Client: Here are the protein I want to bind and my starting design, an 87-residue minibinder.

Target, ferrous iron transport protein A from Anaerolineales: MNDELNISLKPQTESAGPAMPLSMVNRGEAVIVRQVNGCKTVRQRLIDLGLNPGAQIHVLKNEPSGPMILAVKGDGRLALGRGMTHHILVTAVSQ

Starting binder: SLEEVIEKFIEKVKKGKIIIDEGGFIYLKIGGDIYAFFIDEENPEKSLKEYLNAIREYMKERGMSDEEFAKRLAKAISELVEERRKQ

Backbone model:
Amino acid sequence: MNDELNISLKPQTESAGPAMPLSMVNRGEAVIVRQVNGCKTVRQRLIDLGLNPGAQIHVLKNEPSGPMILAVKGDGRLALGRGMTHHILVTAVSQ
Amino acid sequence: SLEEVIEKFIEKVKKGKIIIDEGGFIYLKIGGDIYAFFIDEENPEKSLKEYLNAIREYMKERGMSDEEFAKRLAKAISELVEERRKQ
Repeated sequence: MNDELNISLKPQTESAGPAMPLSMVNRGEAVIVRQVNGCKTVRQRLIDLGLNPGAQIHVLKNEPSGPMILAVKGDGRLALGRGMTHHILVTAVSQ
Repeated sequence: SLEEVIEKFIEKVKKGKIIIDEGGFIYLKIGGDIYAFFIDEENPEKSLKEYLNAIREYMKERGMSDEEFAKRLAKAISELVEERRKQ
């Protein structure tokens, strides 16, 4: 019938959904960048490359043990190791 | 061979012959796209191989053979070495 036990309640929807590490995003999905953690120099470079808060990015490749490949700013590609993508918080783009 | 081109790239990175920006990124132009990737200082050789293999696999999905990838990678390396030499 309905998924009443899956209460998609007010707090999560009001906060634009739960943030998760970029490393958990499946290939083919688009997400919104929320926060980039890390040392200041690397963080600033990632932001300059298109991982600014509010930016929409697409996951082009995500193999279980290898680097992720992202589409950033439409024409840019960014290959990041899992150590970095774990420290980048994103939210799903709603269906 | 692709393996030889990849090992040459690794050697040139280790010798400081490739431009690495202030944030630790290398920029590689292949197939009309520019790939930025971060060099892991703890194991740079392994991370470079992993990045290049990921890019190769992505390019193969888009129809590029390993031979063509190696050719384009070799050209990109030469351009980066030349850019570094000018600095």

How does the binder sit?

Consultant: Its second strand pairs with a target strand, with binder I34 and A36 forming backbone hydrogen bonds to target R77 and A79. On one side, binder F25 rests against the target helix bearing R45, L46 and L49. On the other, the binder's second helix covers target L60, K61, P67 and I69. Salt bridges reach target R27, R45, K61 and R77.

Every structure and binding effect here is computed, with nothing measured experimentally. Each step mutates the template, meaning the best binder so far, and is compared with it.

Client: The first step mutates D to Q at position 21, A to S at 36 and I to V at 55. D21 forms a salt bridge with target R45, A36 sits against target L49, and I55 grazes target I69. What happens?

Consultant: The modelled interface deteriorates. S36 and V55 keep similar contacts, but Q21 only brushes R45, and binder F25 loses target L80. Removing the charge that pairs with R45 probably contributes.

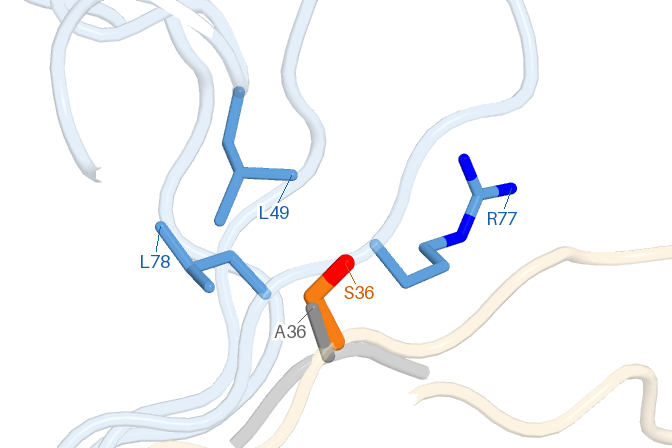
A to S at position 36 near target L49, R77 and L78, with the old side chain gray, the new one orange and target residues blue. These views use one predicted model apiece and draw its polar contacts as dashes; the text goes by what most predictions agree on, which may be fewer bonds.

Client: What about Y to W at position 27, D to Q at 33 and Y to F at 51? Y27 touches target L49, D33 pairs with target R77, and Y51 lies on target P67, A79 and L80, hydrogen-bonding to G81's backbone.

Consultant: Predicted binding is reduced. W27 adds contact with target R45, while F51 keeps the packing without the hydrogen bond. Q33 hydrogen-bonds to R77 but is neutral, and the lost salt bridge is a plausible cost.

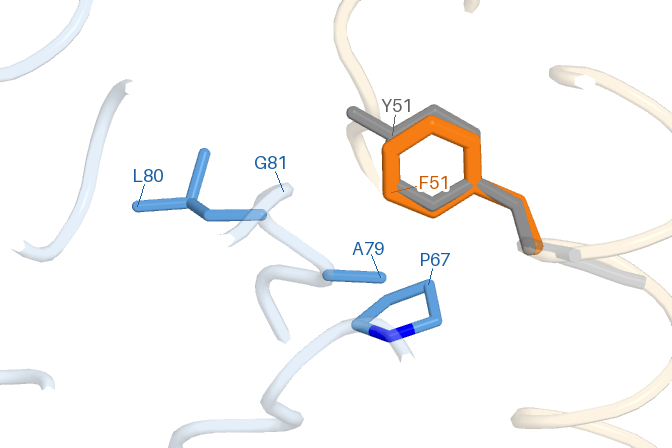
Y to F at position 51, with target P67, A79, L80 and G81.

Client: Take F to Y at position 37, Y to N at 51 and E to P at 61. F37 contacts target A79, Y51 covers the target's P67 patch, and E61 pairs with target R27.

Consultant: This is predicted to destabilize the complex severely, leaving no reliable binding arrangement. Proline removes the charge and may disrupt the binder's helix, though the three effects cannot be separated.

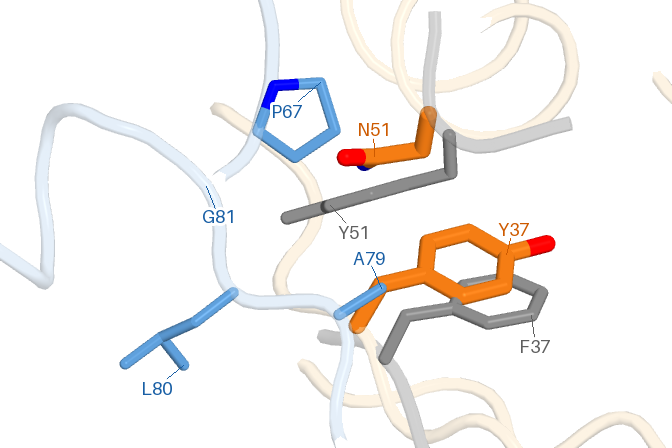
Y to N at position 51 and F to Y at 37, with target P67, A79, L80 and G81.

Client: And D to V at position 21, Y to W at 27 and Y to I at 51? The old residues meet target R45, L49 and the P67 patch, respectively.

Consultant: The modelled interface deteriorates. V21 and W27 only skim R45, and I51 retains just P67. Binder I55 gains target A79, but D33 loses its salt bridge and A36 its packing on L49. Losing charge pairs at both R45 and R77 may explain it.

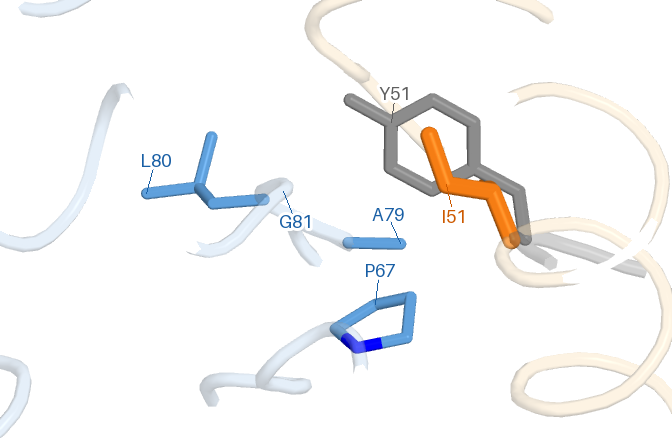
Y to I at position 51, beside target P67, A79, L80 and G81.

Client: Next come E to A at position 22, Y to F at 27 and A to D at 54. E22 touches target T41, Y27 target L49, and A54 target K61 and P67.

Consultant: Predicted binding is sharply reduced, and the binder's placement becomes uncertain. One suspect is D54, which puts a larger, charged group where a methyl group fits against the target.

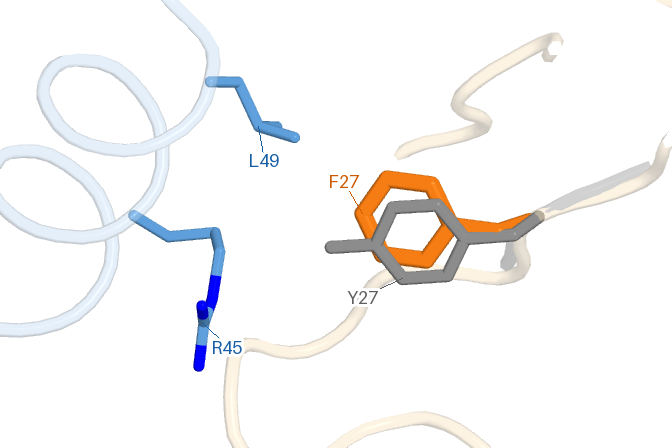
Y to F at position 27, overlaid on the template's pose, with target R45 and L49.

Client: How about K to R at position 29, D to E at 33 and I to S at 34? K29 has no steady partner, D33 pairs with target R77, and I34 bonds to that residue's backbone.

Consultant: The modelled interface improves, and this becomes the template. R29 forms a salt bridge with target D75, E33 keeps the one with R77, and S34 adds backbone bonding to D75. The gain likely comes from extending the strand pairing with matching charges alongside it.

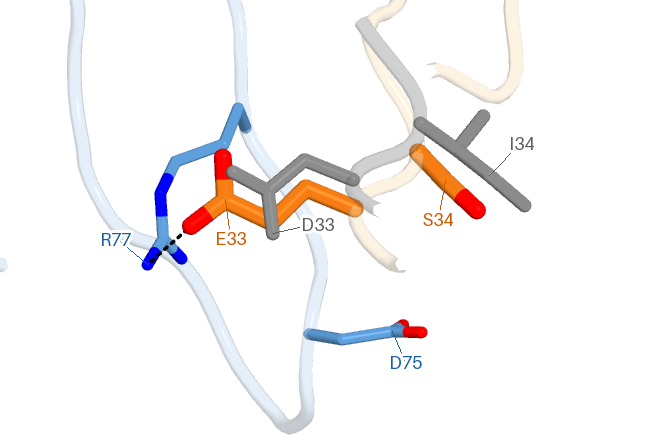
I to S at position 34 and D to E at 33, with target D75 and R77.

Client: Consider Y to E at position 35, A to Q at 36 and E to W at 57. Y35 lies against target R77, A36 against target L49, and E57 pairs with target K61.

Consultant: These mutations are predicted to destabilize the complex greatly, and no dependable pose emerges. Glutamine may crowd the paired strands, while an aromatic surface and a charge pair both disappear.

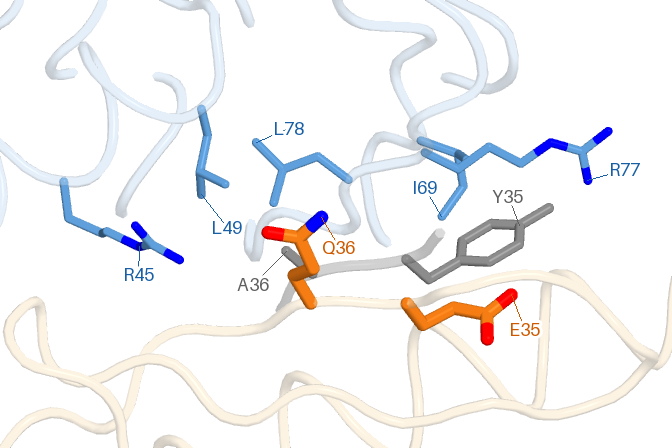
A to Q at position 36 and Y to E at 35, with target R45, L49, I69, R77 and L78.

Client: What of Y to D at position 35 with A to V at 54? Y35 rests on target R77, and A54 on target K61 and P67.

Consultant: The modelled interface deteriorates badly, with no trustworthy placement. An acid may be a poor substitute for the ring at 35, even beside arginine, and branched valine may not fit at 54.

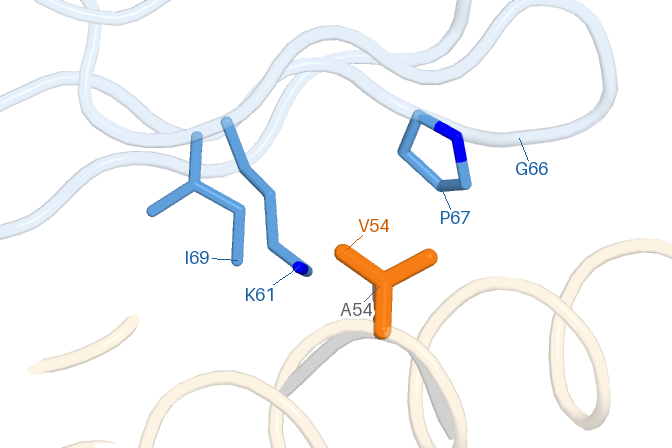
A to V at position 54, among target K61, G66, P67 and I69.

Client: Now R to Y at position 29, S to Q at 34 and I to M at 55. R29 pairs with target D75, S34 makes backbone bonds to target D75 and R77, and I55 grazes target I69.

Consultant: Predicted binding is reduced. Q34 and M55 preserve those contacts, but Y29 finds no stable partner, and binder E57 loses its salt bridge to target K61. The missing charge pairs are the likeliest cause.

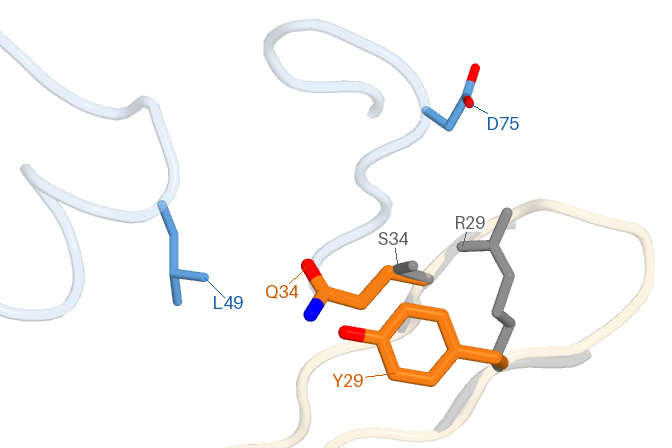
S to Q at position 34 and R to Y at 29, with target L49 and D75.

Client: Suppose we mutate G to E at position 23, R to Y at 29 and E to L at 61. G23 brushes target T41 and V42, R29 pairs with target D75, and E61 pairs with target R27 while lying near the like-charged target E63.

Consultant: The combination is predicted to destabilize the complex. E23 hydrogen-bonds to T41 and touches target R45, but both salt bridges vanish, and binder D21 and F25 lose some packing. Those losses apparently outweigh the new bond.

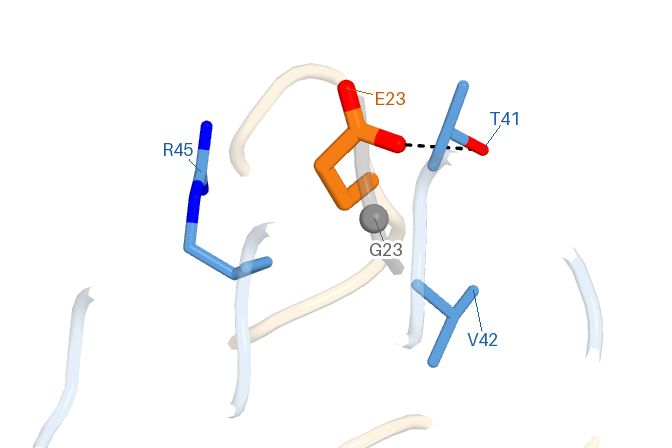
G to E at position 23, with target T41, V42 and R45.

Client: And F to Y at position 38 with Y to S at 51? F38 touches target M84, and Y51 spans target P67, A79, L80 and G81.

Consultant: Predicted binding is improved, so both enter the template. Y38 stays on M84, S51 only grazes P67 and A79, and binder S34 loses its backbone bond to target D75. The contacts do not explain the gain, but they show that the large ring at 51 is dispensable here.

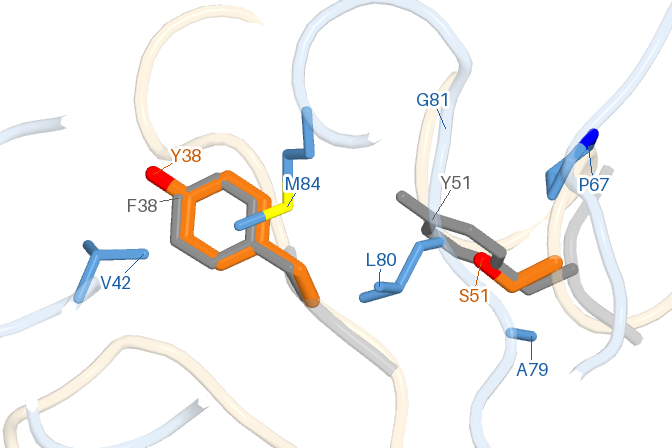
Y to S at position 51 and F to Y at 38, with target V42, P67, A79, L80, G81 and M84.

Client: What about A to L at position 36 and I to A at 55? A36 nestles against target L49 within the strand pairing, and I55 lightly touches target I69 and A79.

Consultant: Predicted binding is greatly reduced, without a credible docked arrangement. Leucine is probably too bulky there, and shrinking residue 55 might also loosen the binder's own core.

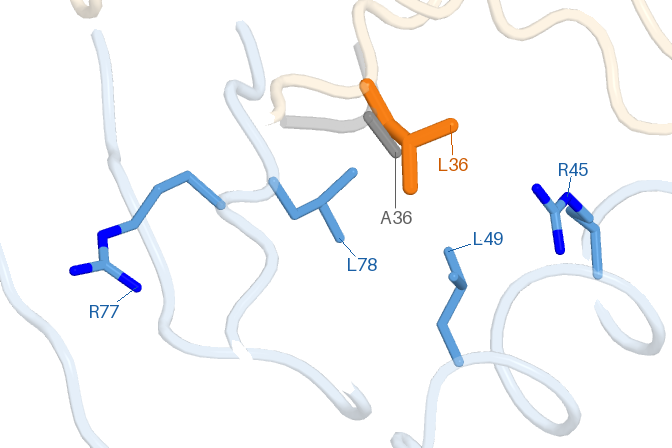
A to L at position 36, with target R45, L49, R77 and L78.

Client: Take E to W at position 33, E to M at 50 and E to Y at 57. E33 and E57 form salt bridges with target R77 and K61, and E50 touches target P67.

Consultant: The modelled interface deteriorates. W33 lies against target D75 and R77, M50 stays on P67, and binder S34 regains its bond to D75, but Y57 hardly reaches K61. Aromatic contact seems not to compensate for the lost charges.

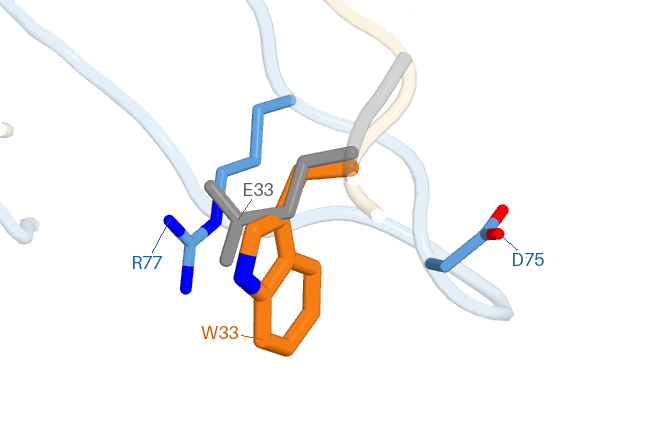
E to W at position 33, beside target D75 and R77.

Client: How do F to Y at position 25 and A to N at 36 fare? F25 sits among target R45, L46, L49 and L80, and A36 also touches L49.

Consultant: They are predicted to destabilize the complex strongly, leaving the pose unresolved. Both bring extra bulk and polar groups to a largely hydrophobic patch, where burying them is probably costly.

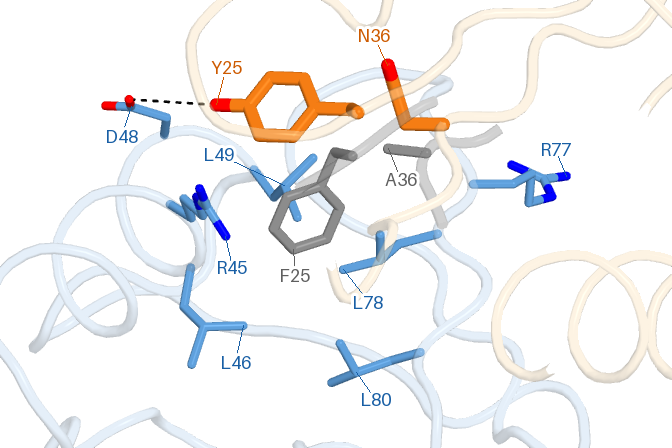
F to Y at position 25 and A to N at 36, with target R45, L46, D48, L49, R77, L78 and L80.

Client: Then E to R at position 33 and E to L at 57? These glutamates pair with target R77 and K61, respectively.

Consultant: Predicted binding is reduced by a wide margin. R33 places a positive charge beside R77, and L57 touches K61 without a salt bridge. Binder Y38 gains target V42, while A54 loses K61. Turning attraction into repulsion likely accounts for much of the drop.

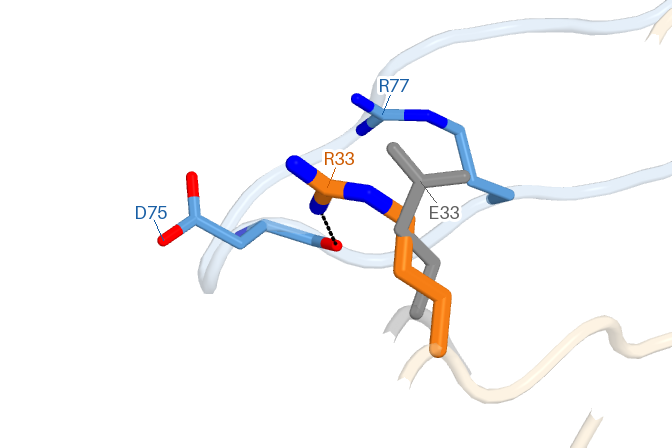
E to R at position 33, with target D75 and R77.

Client: Consider Y to W at position 35, S to T at 51 and Y to L at 58. Y35 contacts target I69 and R77, S51 grazes target P67 and A79, and Y58 lies on target L60 and I69.

Consultant: Together they are predicted to stabilize the complex, giving a new template. W35 and L58 keep the same partners, and T51 settles onto P67. Binder F25 gains target M84, Y27 hydrogen-bonds to target R45, and R29 pairs with target D75 again, although binder F37, E50 and E57 lose packing. A larger ring and a smaller leucine may share the surface of I69 more comfortably.

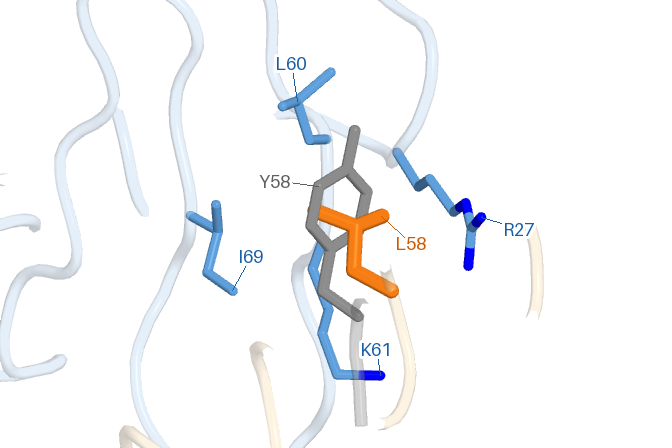
Y to L at position 58, with target R27, L60, K61 and I69.

Client: And Y to T at position 27 with F to L at 37? Y27 hydrogen-bonds to target R45 and touches target L49, while F37 skims target A79.

Consultant: The modelled interface improves, and both mutations are kept. T27 only brushes R45, and L37 remains marginal at A79. These contacts offer no clear explanation, though smaller side chains might let the strands seat better.

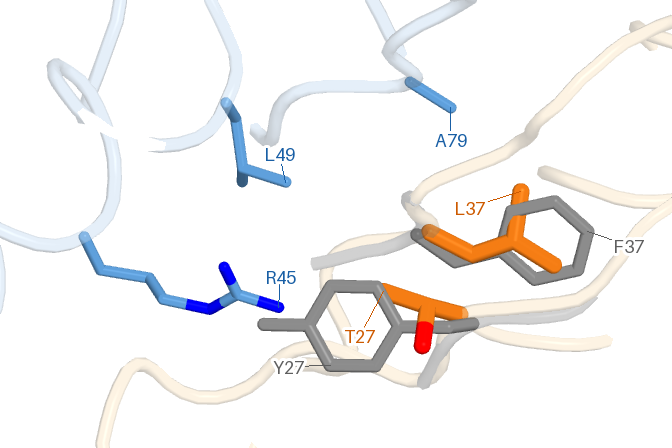
Y to T at position 27 and F to L at 37, with target R45, L49 and A79.

Client: Which design comes out best overall?

Consultant: That last one. Its predicted binding is greatly improved over the start, and its modelled interface is confident. It carries T27, R29, E33, S34, W35, L37, Y38, T51 and L58.

Final binder: SLEEVIEKFIEKVKKGKIIIDEGGFITLRIGGESWALYIDEENPEKSLKETLNAIRELMKERGMSDEEFAKRLAKAISELVEERRKQ

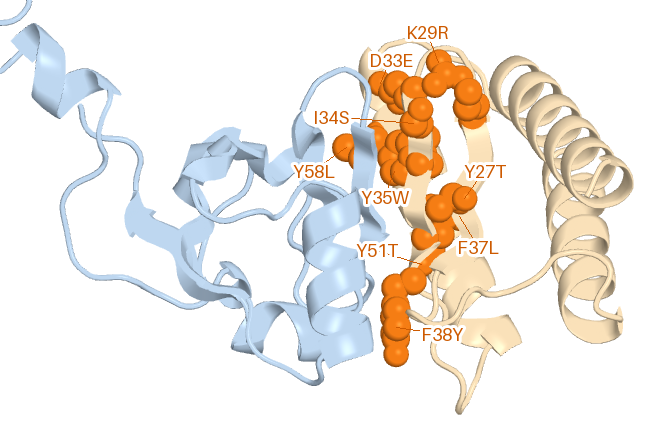
The final complex, with the target pale blue, the binder pale orange and side chains that differ from the start as orange spheres.

Client: So what does this target want from a binder?

Consultant: Because the mutations come in groups, preferences at single positions are inferences. The predictions favor strand pairing from binder S34, A36 and Y38 to target D75, R77 and A79. Around it, they favor phenylalanine at binder position 25 against the target's leucines, an aromatic at 35 over target I69 and R77, another at 38 on target M84, and leucine at 58 on target L60 and I69. Positions 36 and 54 appear to need alanine's small size, while 27, 37 and 51 can do without rings.

They also favor complementary charges: binder acids at 21, 33 and 61 facing target R45, R77 and R27, and arginine at 29 facing target D75. Every step replacing binder E57 reduces predicted binding too, although its salt bridge is absent from the final model. The changes to avoid are extra bulk at 36 or 54, an acid at 35, a positive charge at 33, proline in the second helix, and neutral replacements for those charge pairs.